The target is the minichromosome maintenance protein MCM C-terminal domain-containing protein from Thermoprotei.

Target sequence (residues cited without a prefix): MARRYETVLRCIANGSNSWGRVLRCLEDEEGSTISSSVLHNIITNLEKLSIIKDYEFLDPIYREASKRLKG

Starting antibody Fv (heavy chain H: and light chain L:, each numbered sequentially): VH: EVQLVQSGAEVKKPGESLKISCKGSGYSFTKLFIGWVRQMPGKGLEWMGIIGIGDSATRYSPSFQGQVTISADKSITTAYLQWSSLKASDTAMYYCARNDYEANSGLAHWGQGTLVTVSS VL: DIVMTQTPLSSPVTLGQPASISCRSSQSVVDDDGINDLYWLQQRPGQPPRLLIYEASKRFSGVPDRFSGSGAGTDFTLKISRVEAEDVGVYYCMQFLQEPFTFGGGTKVEIK

Co-folded model of the target and the binder:
């Protein structure tokens, strides 16, 4: 749960800037197929929390911290 | 109201190729993804696959992997479903459907359908 | 694959009476946030499917309040409190937790 959100944030912080790139990054990290709907929910929730918009961090300090998150 | 407009009905023979389209409107293309669903005559719904319009990233149901090609042209917010060689068993109604930001469902808004008839 | 099983296959109902449709999944459809990734569609005769209910219990925009969804985990119910003539059609549950996304076999609601 929190681990998957952290992985998504790390993927975005490291340059995954589209739905397909984040999905691939997340699947590579988890070693399994991830539902495209589940990822869309995570992205939508992160936008509602004002952490990201359109696969970009609103706060560059948060982006740097997210590079160090561990799944 | 969100609208998905699909290309018109097709009557084809086995062995012919076909590409049908689904044009969307009114959404940021970076968040738009389009799913394809088959409904065989008198049968239920089958998910075929999905495409992200912004990056053309695609996912296929295992039942349809290698059977069809899903593609997109983001400049006109259009998704495509394509066969290289149709079979009579491809006779069905084909729907496209897209996500909704609030409902967060990959199949929240549906096109009108494209009837494909493949017969000798 | 997550198998979705609907009952009944057919539900003939007198106008103004309630209808109740069951959907059972072969495994949990609860995501990491505790959300039931379960949806209900209506397909009126000759029309494309229409989303009624998302996240098991939330009505989609424009859906009348006579439609309600309930359940959690593997066991879900769609209820129509008072069936109207326009509710004739086939109802499908579907899950988006795991690819391939899968649908129930459908339940036909008709007026007797």
């Amino acid at each position: 749960m929190a681990r998957r959100y952290e992985t998504v944030l790390r993927c975005i912080a490291n340059g995954s800037n589209s739905w397909g790139r984040v999905l691939r990054c997340l699947e590579d990290e988890e070693g399994s197929t991830i539902s495209s709907s589940v990822l869309h929910n995570i992205i939508t929730n992160l936008e509602k929390l004002s952490i990201i918009k359109d696969y970009e961090f609103l706060d560059p300090i948060y982006r740097e911290a997210s590079k160090r998150l561990k799944g | 109201e969100v609208q998905l407009v699909q290309s018109g009905a097709e009557v084809k023979k086995p062995g012919e190729s076909l590409k049908i389209s689904c044009k969307g409107s009114g959404y940021s293309f970076t968040k738009l993804f389009i799913g394809w669903v088959r409904q065989m005559p008198g049968k239920g719904l089958e998910w075929m696959g999905i495409i992200g319009i912004g990056d053309s990233a695609t996912r296929y149901s295992p039942s349809f992997q290698g059977q069809v090609t899903i593609s997109a042209d983001k400049s006109i917010t259009t998704a495509y479903l394509q066969w290289s060689s149709l079979k009579a068993s491809d006779t069905a109604m084909y729907y496209c459907a897209r996500n909704d930001y609030e409902a967060n469902s990959g199949l929240a808004h549906w096109g009108q359908g494209t009837l494909v008839t493949v017969s000798s | 694959d997550i198998v979705m099983t609907q009952t009944p296959l057919s539900s003939p109902v007198t106008l103004g009476q309630p209808a109740s449709i069951s959907c059972r999944s072969s495994q949990s459809v609860v995501d990491d946030d505790g959300i039931n990734d379960l949806y209900w569609l209506q397909q009126r005769p000759g029309q494309p499917p229409r989303l009624l209910i998302y996240e098991a219990s939330k009505r989609f925009s424009g859906v009348p309040d006579r439609f309600s969804g309930s359940g959690a985990g593997t066991d879900f119910t769609l209820k129509i409190s008072r069936v109207e003539a326009e509710d004739v059609g086939v109802y499908y549950c579907m899950q988006f937790l795991q690819e391939p996304f899968t649908f129930g076999g459908g339940t036909k609601v008709e007026i007797k």

All structures here are computed, and every statement about binding rests on a predicted score for the interface, not on a measurement.

The mutant L:D32P + L:D33Y is far inferior by the score to the starting design, which serves as the reference. In CDR-L1, L:Asp32 lies against target Met1 and forms a salt bridge with Arg4, while L:Asp33 hydrogen-bonds to Tyr5 and Asn45. Removing both carboxylates may cost these polar contacts, but the mutant cannot be placed reliably on the target.

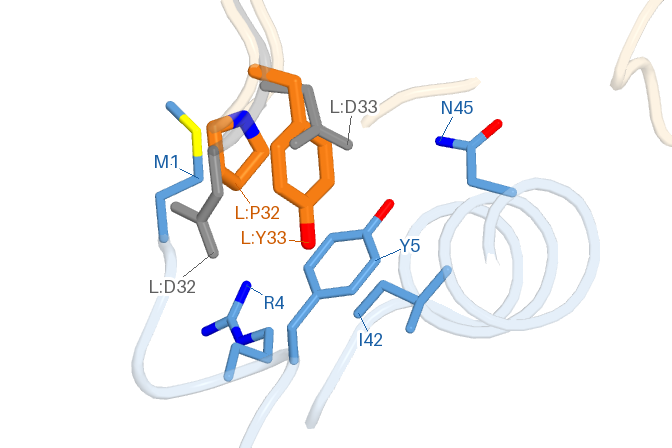
L:D32P + L:D33Y near target Met1, Arg4, Tyr5 and Asn45, with old side chains gray, new ones orange and target residues blue. Each close-up shows one of several predicted models, with close polar atoms joined by dashes; only those that persist from model to model count as bonds in the text.

H:A57H + L:L97T is computed to be unfavorable. The small H:Ala57 of CDR-H2 rests against Trp19, and L:Leu97 of CDR-L3 only grazes Ser35 and Val38. Histidine might crowd the tryptophan, although the mutant's pose is uncertain and either substitution could be responsible.

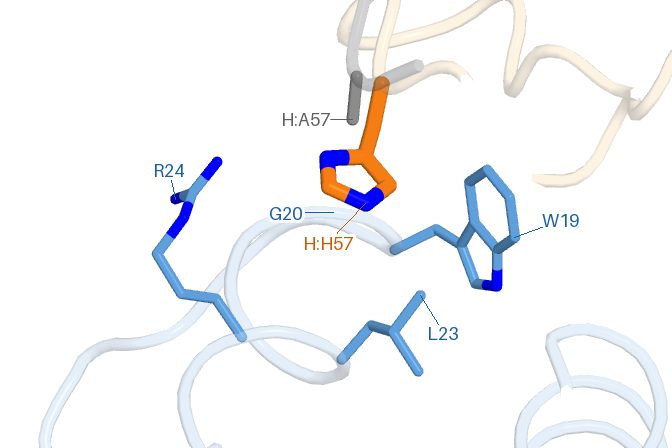
H:A57H beside target Trp19, Gly20, Leu23 and Arg24.

On its own, H:R59H is computed to be strongly unfavorable. H:Arg59 in CDR-H2 lies along Leu23, forms a salt bridge with Glu27 and hydrogen-bonds to the Ile34 backbone. No dependable pose emerges for the mutant, but histidine, shorter and mostly neutral, probably cannot span these partners.

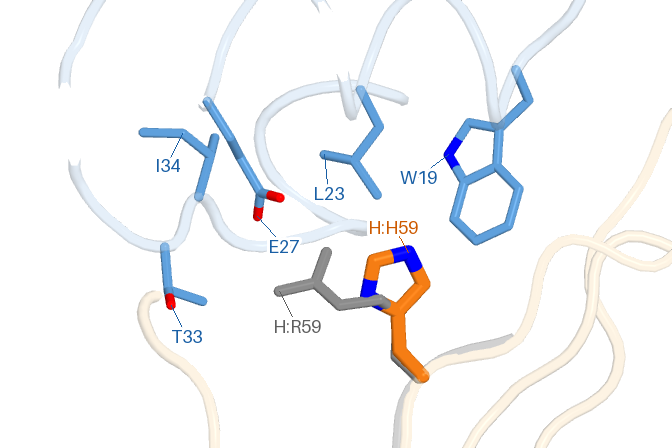
H:R59H overlaid on the reference pose, with target Leu23, Glu27 and Ile34.

The score ranks L:D31S + L:D32S inferior to the reference. In CDR-L1, L:Asp31 makes only marginal contact with Asn41, whereas L:Asp32 pairs with Arg4. Serine cannot form that salt bridge, which is a plausible cause, though the mutant's own contacts remain unresolved.

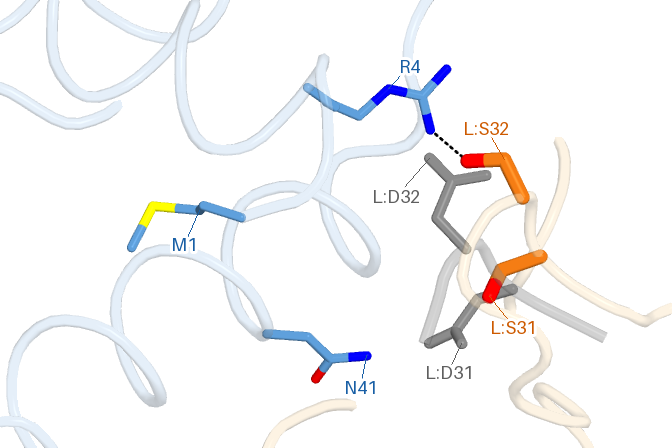
L:D31S + L:D32S with target Met1, Arg4 and Asn41.

H:R59Y + L:F101L is far inferior by the score. Tyrosine removes the positive charge facing Glu27, and leucine replaces the CDR-L3 ring that sits against Ser37. The model settles on no clear binding mode. The result agrees with a need for arginine at H:59, but the light-chain substitution may also contribute.

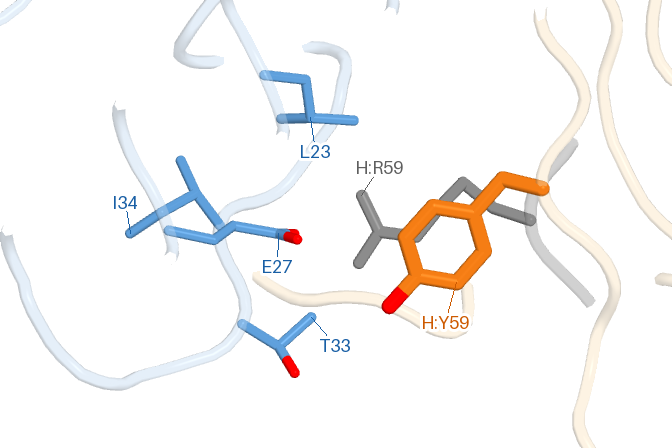
H:R59Y with target Leu23, Glu27, Thr33 and Ile34.

L:F96T + L:L97Q is computed to be favorable and becomes the reference. At L:96 in CDR-L3, the backbone hydrogen bond to Ser35 persists, and threonine now hydrogen-bonds to Ser37, where phenylalanine only packed. L:Gln97 stays as peripheral to Ser35 and Val38 as leucine was. A small hydroxyl side chain seems to suit this serine-rich patch, though the pair does not separate the two effects.

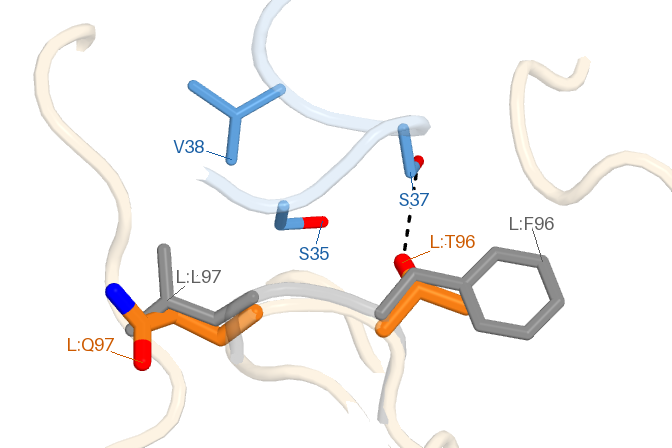
L:F96T + L:L97Q beside target Ser35, Ser37 and Val38.

Against this reference, H:D55L is computed to be strongly unfavorable. H:Asp55 in CDR-H2 hydrogen-bonds to Ser18 and to the backbone of Trp19 and Gly20, at the start of a helix. Exposed backbone amides in such places welcome a carboxylate. Leucine cannot accept their hydrogen bonds, which may be why the mutant finds no reliable placement.

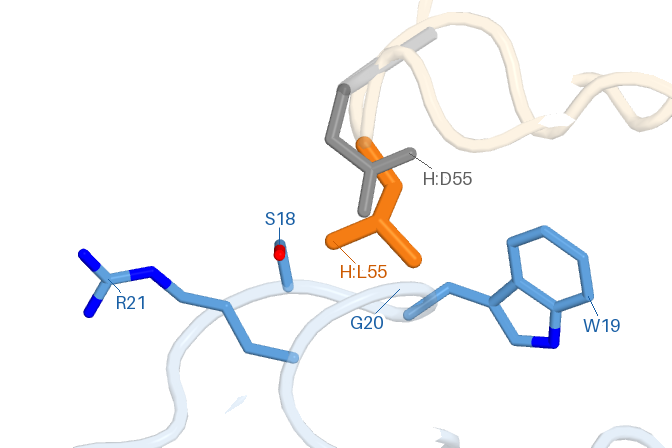
H:D55L overlaid on the reference pose, with target Ser18, Trp19, Gly20 and Arg21.

L:D37Y is superior by the score and is carried forward. The aspartate in CDR-L1 scarcely reaches Val38 and Asn41, whereas tyrosine packs against both and hydrogen-bonds to Asn41. Its longer reach apparently outweighs the loss of the L:Asp32 contact with Met1 and the L:Asp33 hydrogen bond to Tyr5.

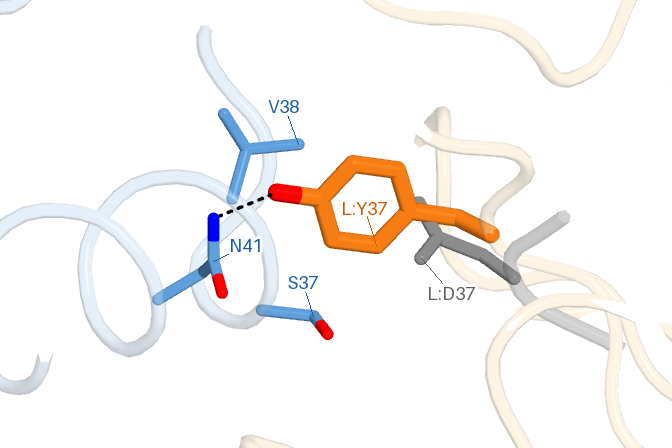
L:D37Y with target Ser37, Val38 and Asn41.

H:D100S + L:Y37R is far inferior by the score. L:Arg37 keeps the packing and hydrogen bond with Asn41 but gives up Val38, while L:Asp33 regains its bond to Tyr5. In CDR-H3, H:Asp100 brushes His40, and the serine has no lasting target contact. Losing the ring against Val38 may matter, as may a change in the heavy-chain loop.

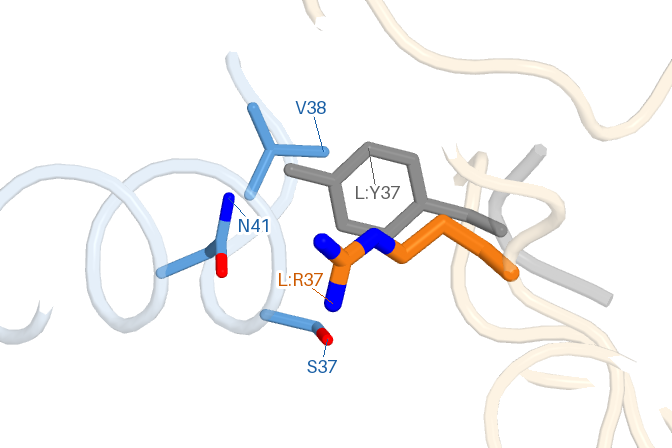
L:Y37R with target Ser37, Val38 and Asn41.

H:G52Q is computed to be about neutral and is not kept. Glutamine in CDR-H2 leans on Trp19, which glycine hardly meets. Elsewhere, H:Tyr101 gains a hydrogen bond to Glu47 and H:Glu102 a salt bridge with Lys48. The contacts do not explain why these additions bring no advantage.

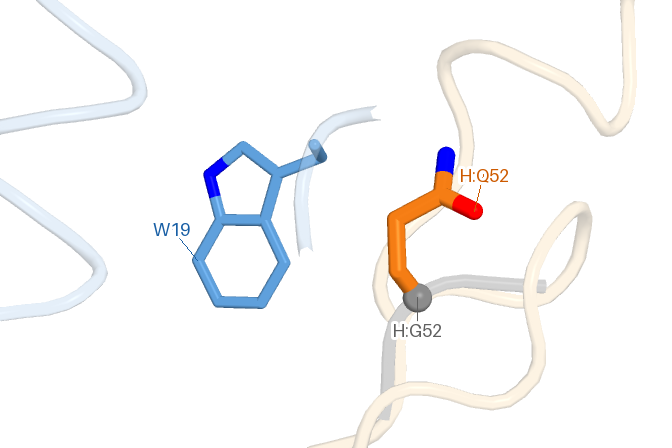
H:G52Q beside target Trp19.

By the score, H:Y101R is roughly level with the reference, so tyrosine stays. The CDR-H3 tyrosine lies against His40 and Thr44, while arginine instead packs against Lys48 and makes a backbone hydrogen bond to it. One set of contacts appears to compensate for the other.

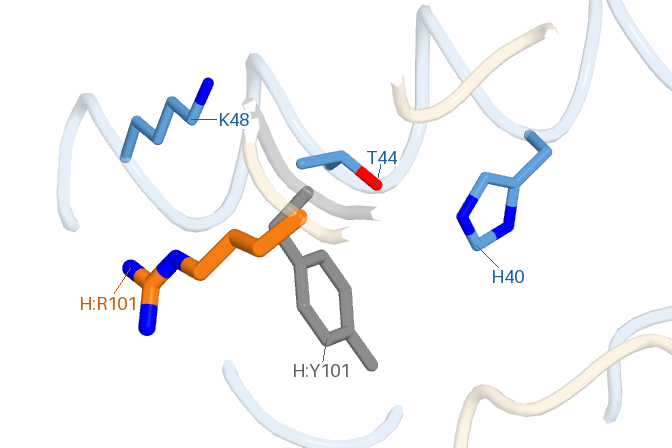
H:Y101R with target His40, Thr44 and Lys48.

L:D33L is computed to be unfavorable. In this reference, L:Asp33 only skims Ala2, Tyr5 and Asn41. Leucine packs against Met1 and Tyr5, and H:Asn104 gains a backbone hydrogen bond to His40. These contacts do not account for the decline, and they show that added packing need not improve a prediction.

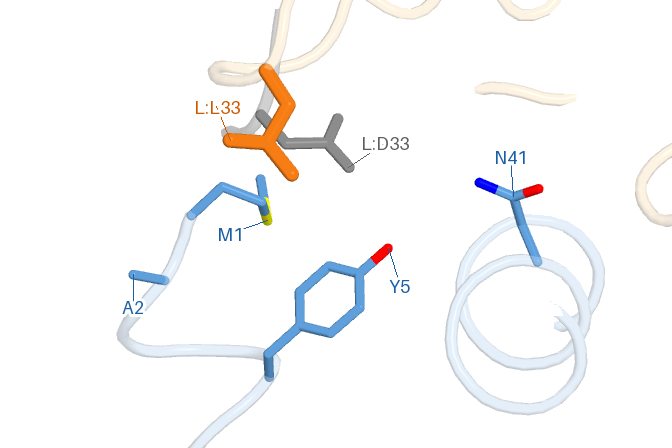
L:D33L near target Met1, Ala2, Tyr5 and Asn41.

H:G106L is far superior by the score and becomes the reference. Glycine at this CDR-H3 position makes no persistent target contact, while leucine fits against Ser36, Ser37 and His40. L:Tyr37 also picks up Ser37, and H:Lys31 loses a salt bridge with target Asp54. The likely benefit is that a nonpolar side chain fills empty space against a helix already held by both chains.

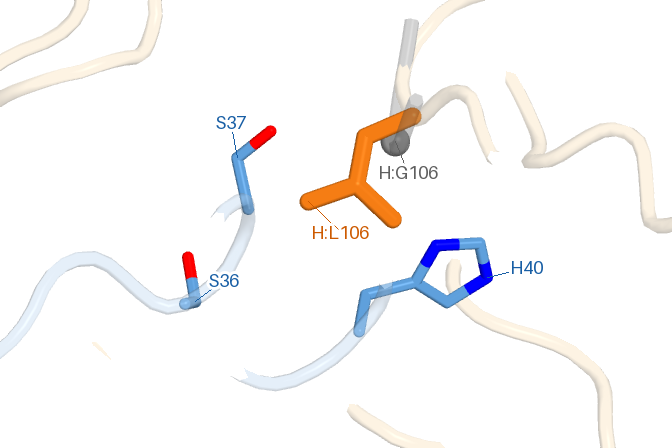
H:G106L with target Ser36, Ser37 and His40.

H:I50H + H:A57R is computed to be strongly unfavorable. In CDR-H2, H:His50 hydrogen-bonds to Ser36, which isoleucine only grazes, and H:Arg57 extends the alanine's Trp19 contact to Gly20. H:Asn104 also gains packing against Asn41. However, H:Asp55 loses its bonds to Ser18 and the Trp19 backbone, and H:Arg59 comes away from Leu23. The new side chains may displace these more valuable neighbors.

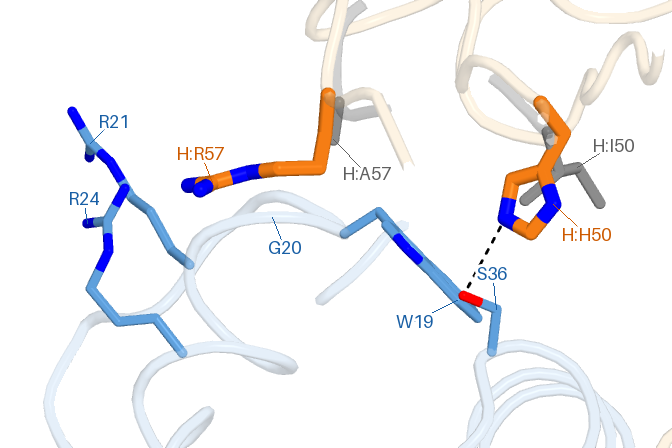
H:I50H + H:A57R with target Trp19, Gly20, Arg21, Arg24 and Ser36.

L:D33Y + L:Q97L is about equal by the score, leaving the reference unchanged. L:Asp33 has no stable target contact here, whereas tyrosine covers Met1, Ala2 and Tyr5 and hydrogen-bonds to the Met1 backbone. L:97 remains at the fringe of Ser35 and Val38. Both H:Asn104 and L:Tyr37 lose hydrogen bonds to Asn41, which may offset the additions.

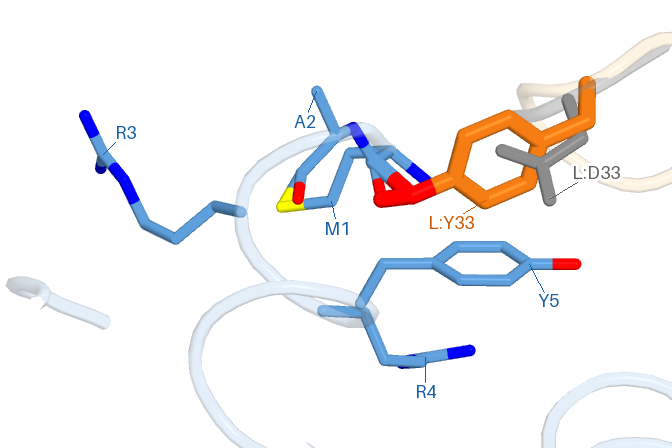
L:D33Y beside target residues Met1 through Tyr5.

The best design overall is H:G106L + L:D37Y + L:F96T + L:L97Q, which is far superior to the start by the score and has a confidently predicted interface.

Its sequence: VH: EVQLVQSGAEVKKPGESLKISCKGSGYSFTKLFIGWVRQMPGKGLEWMGIIGIGDSATRYSPSFQGQVTISADKSITTAYLQWSSLKASDTAMYYCARNDYEANSLLAHWGQGTLVTVSS VL: DIVMTQTPLSSPVTLGQPASISCRSSQSVVDDDGINYLYWLQQRPGQPPRLLIYEASKRFSGVPDRFSGSGAGTDFTLKISRVEAEDVGVYYCMQTQQEPFTFGGGTKVEIK

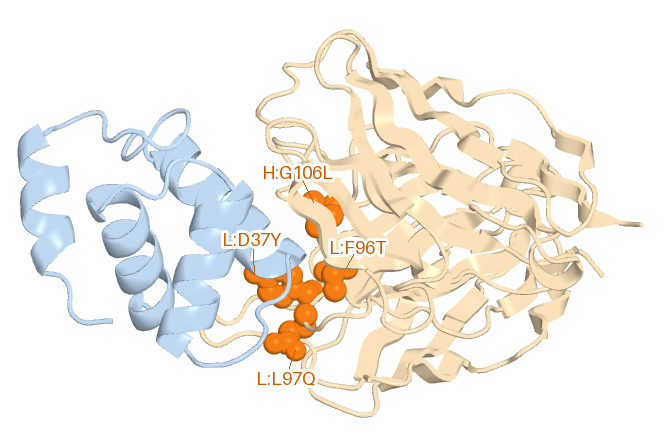
The final complex, with the target pale blue, the binder pale orange and the side chains that differ from the start as orange spheres.

The predictions favor a binder that fits closely around the target helix beginning at Ser36. This calls for nonpolar leucine at H:106, against Ser36, Ser37 and His40, and tyrosine at L:37, which combines packing with a hydrogen bond to Asn41. A small, polar threonine at L:96 appears to suit Ser37, although it is tested only alongside L:L97Q. Further contacts, untested by substitution, come from H:Phe33 and H:Asn99 at His40, H:Asn104 at Asn41, Asn45 and Lys48, H:Lys31 at Glu47, and L:Glu99 and L:Phe101 along Ser35 to Ser37.

On the helix beginning at Trp19, the predictions favor charged anchors: aspartate at H:55 for Ser18 and the adjoining backbone, and arginine at H:59 for Leu23, Glu27 and the nearby Ile34 backbone. H:52 tolerates glutamine and H:101 arginine, without gain. The predictions argue against replacing either anchor, introducing the tested pairs with a bulky residue at H:57, removing the CDR-L1 aspartates at L:31 to L:33 in pairs, or placing leucine at L:33. Extra packing on the first residues of the target sequence brings no predicted benefit in these mutants.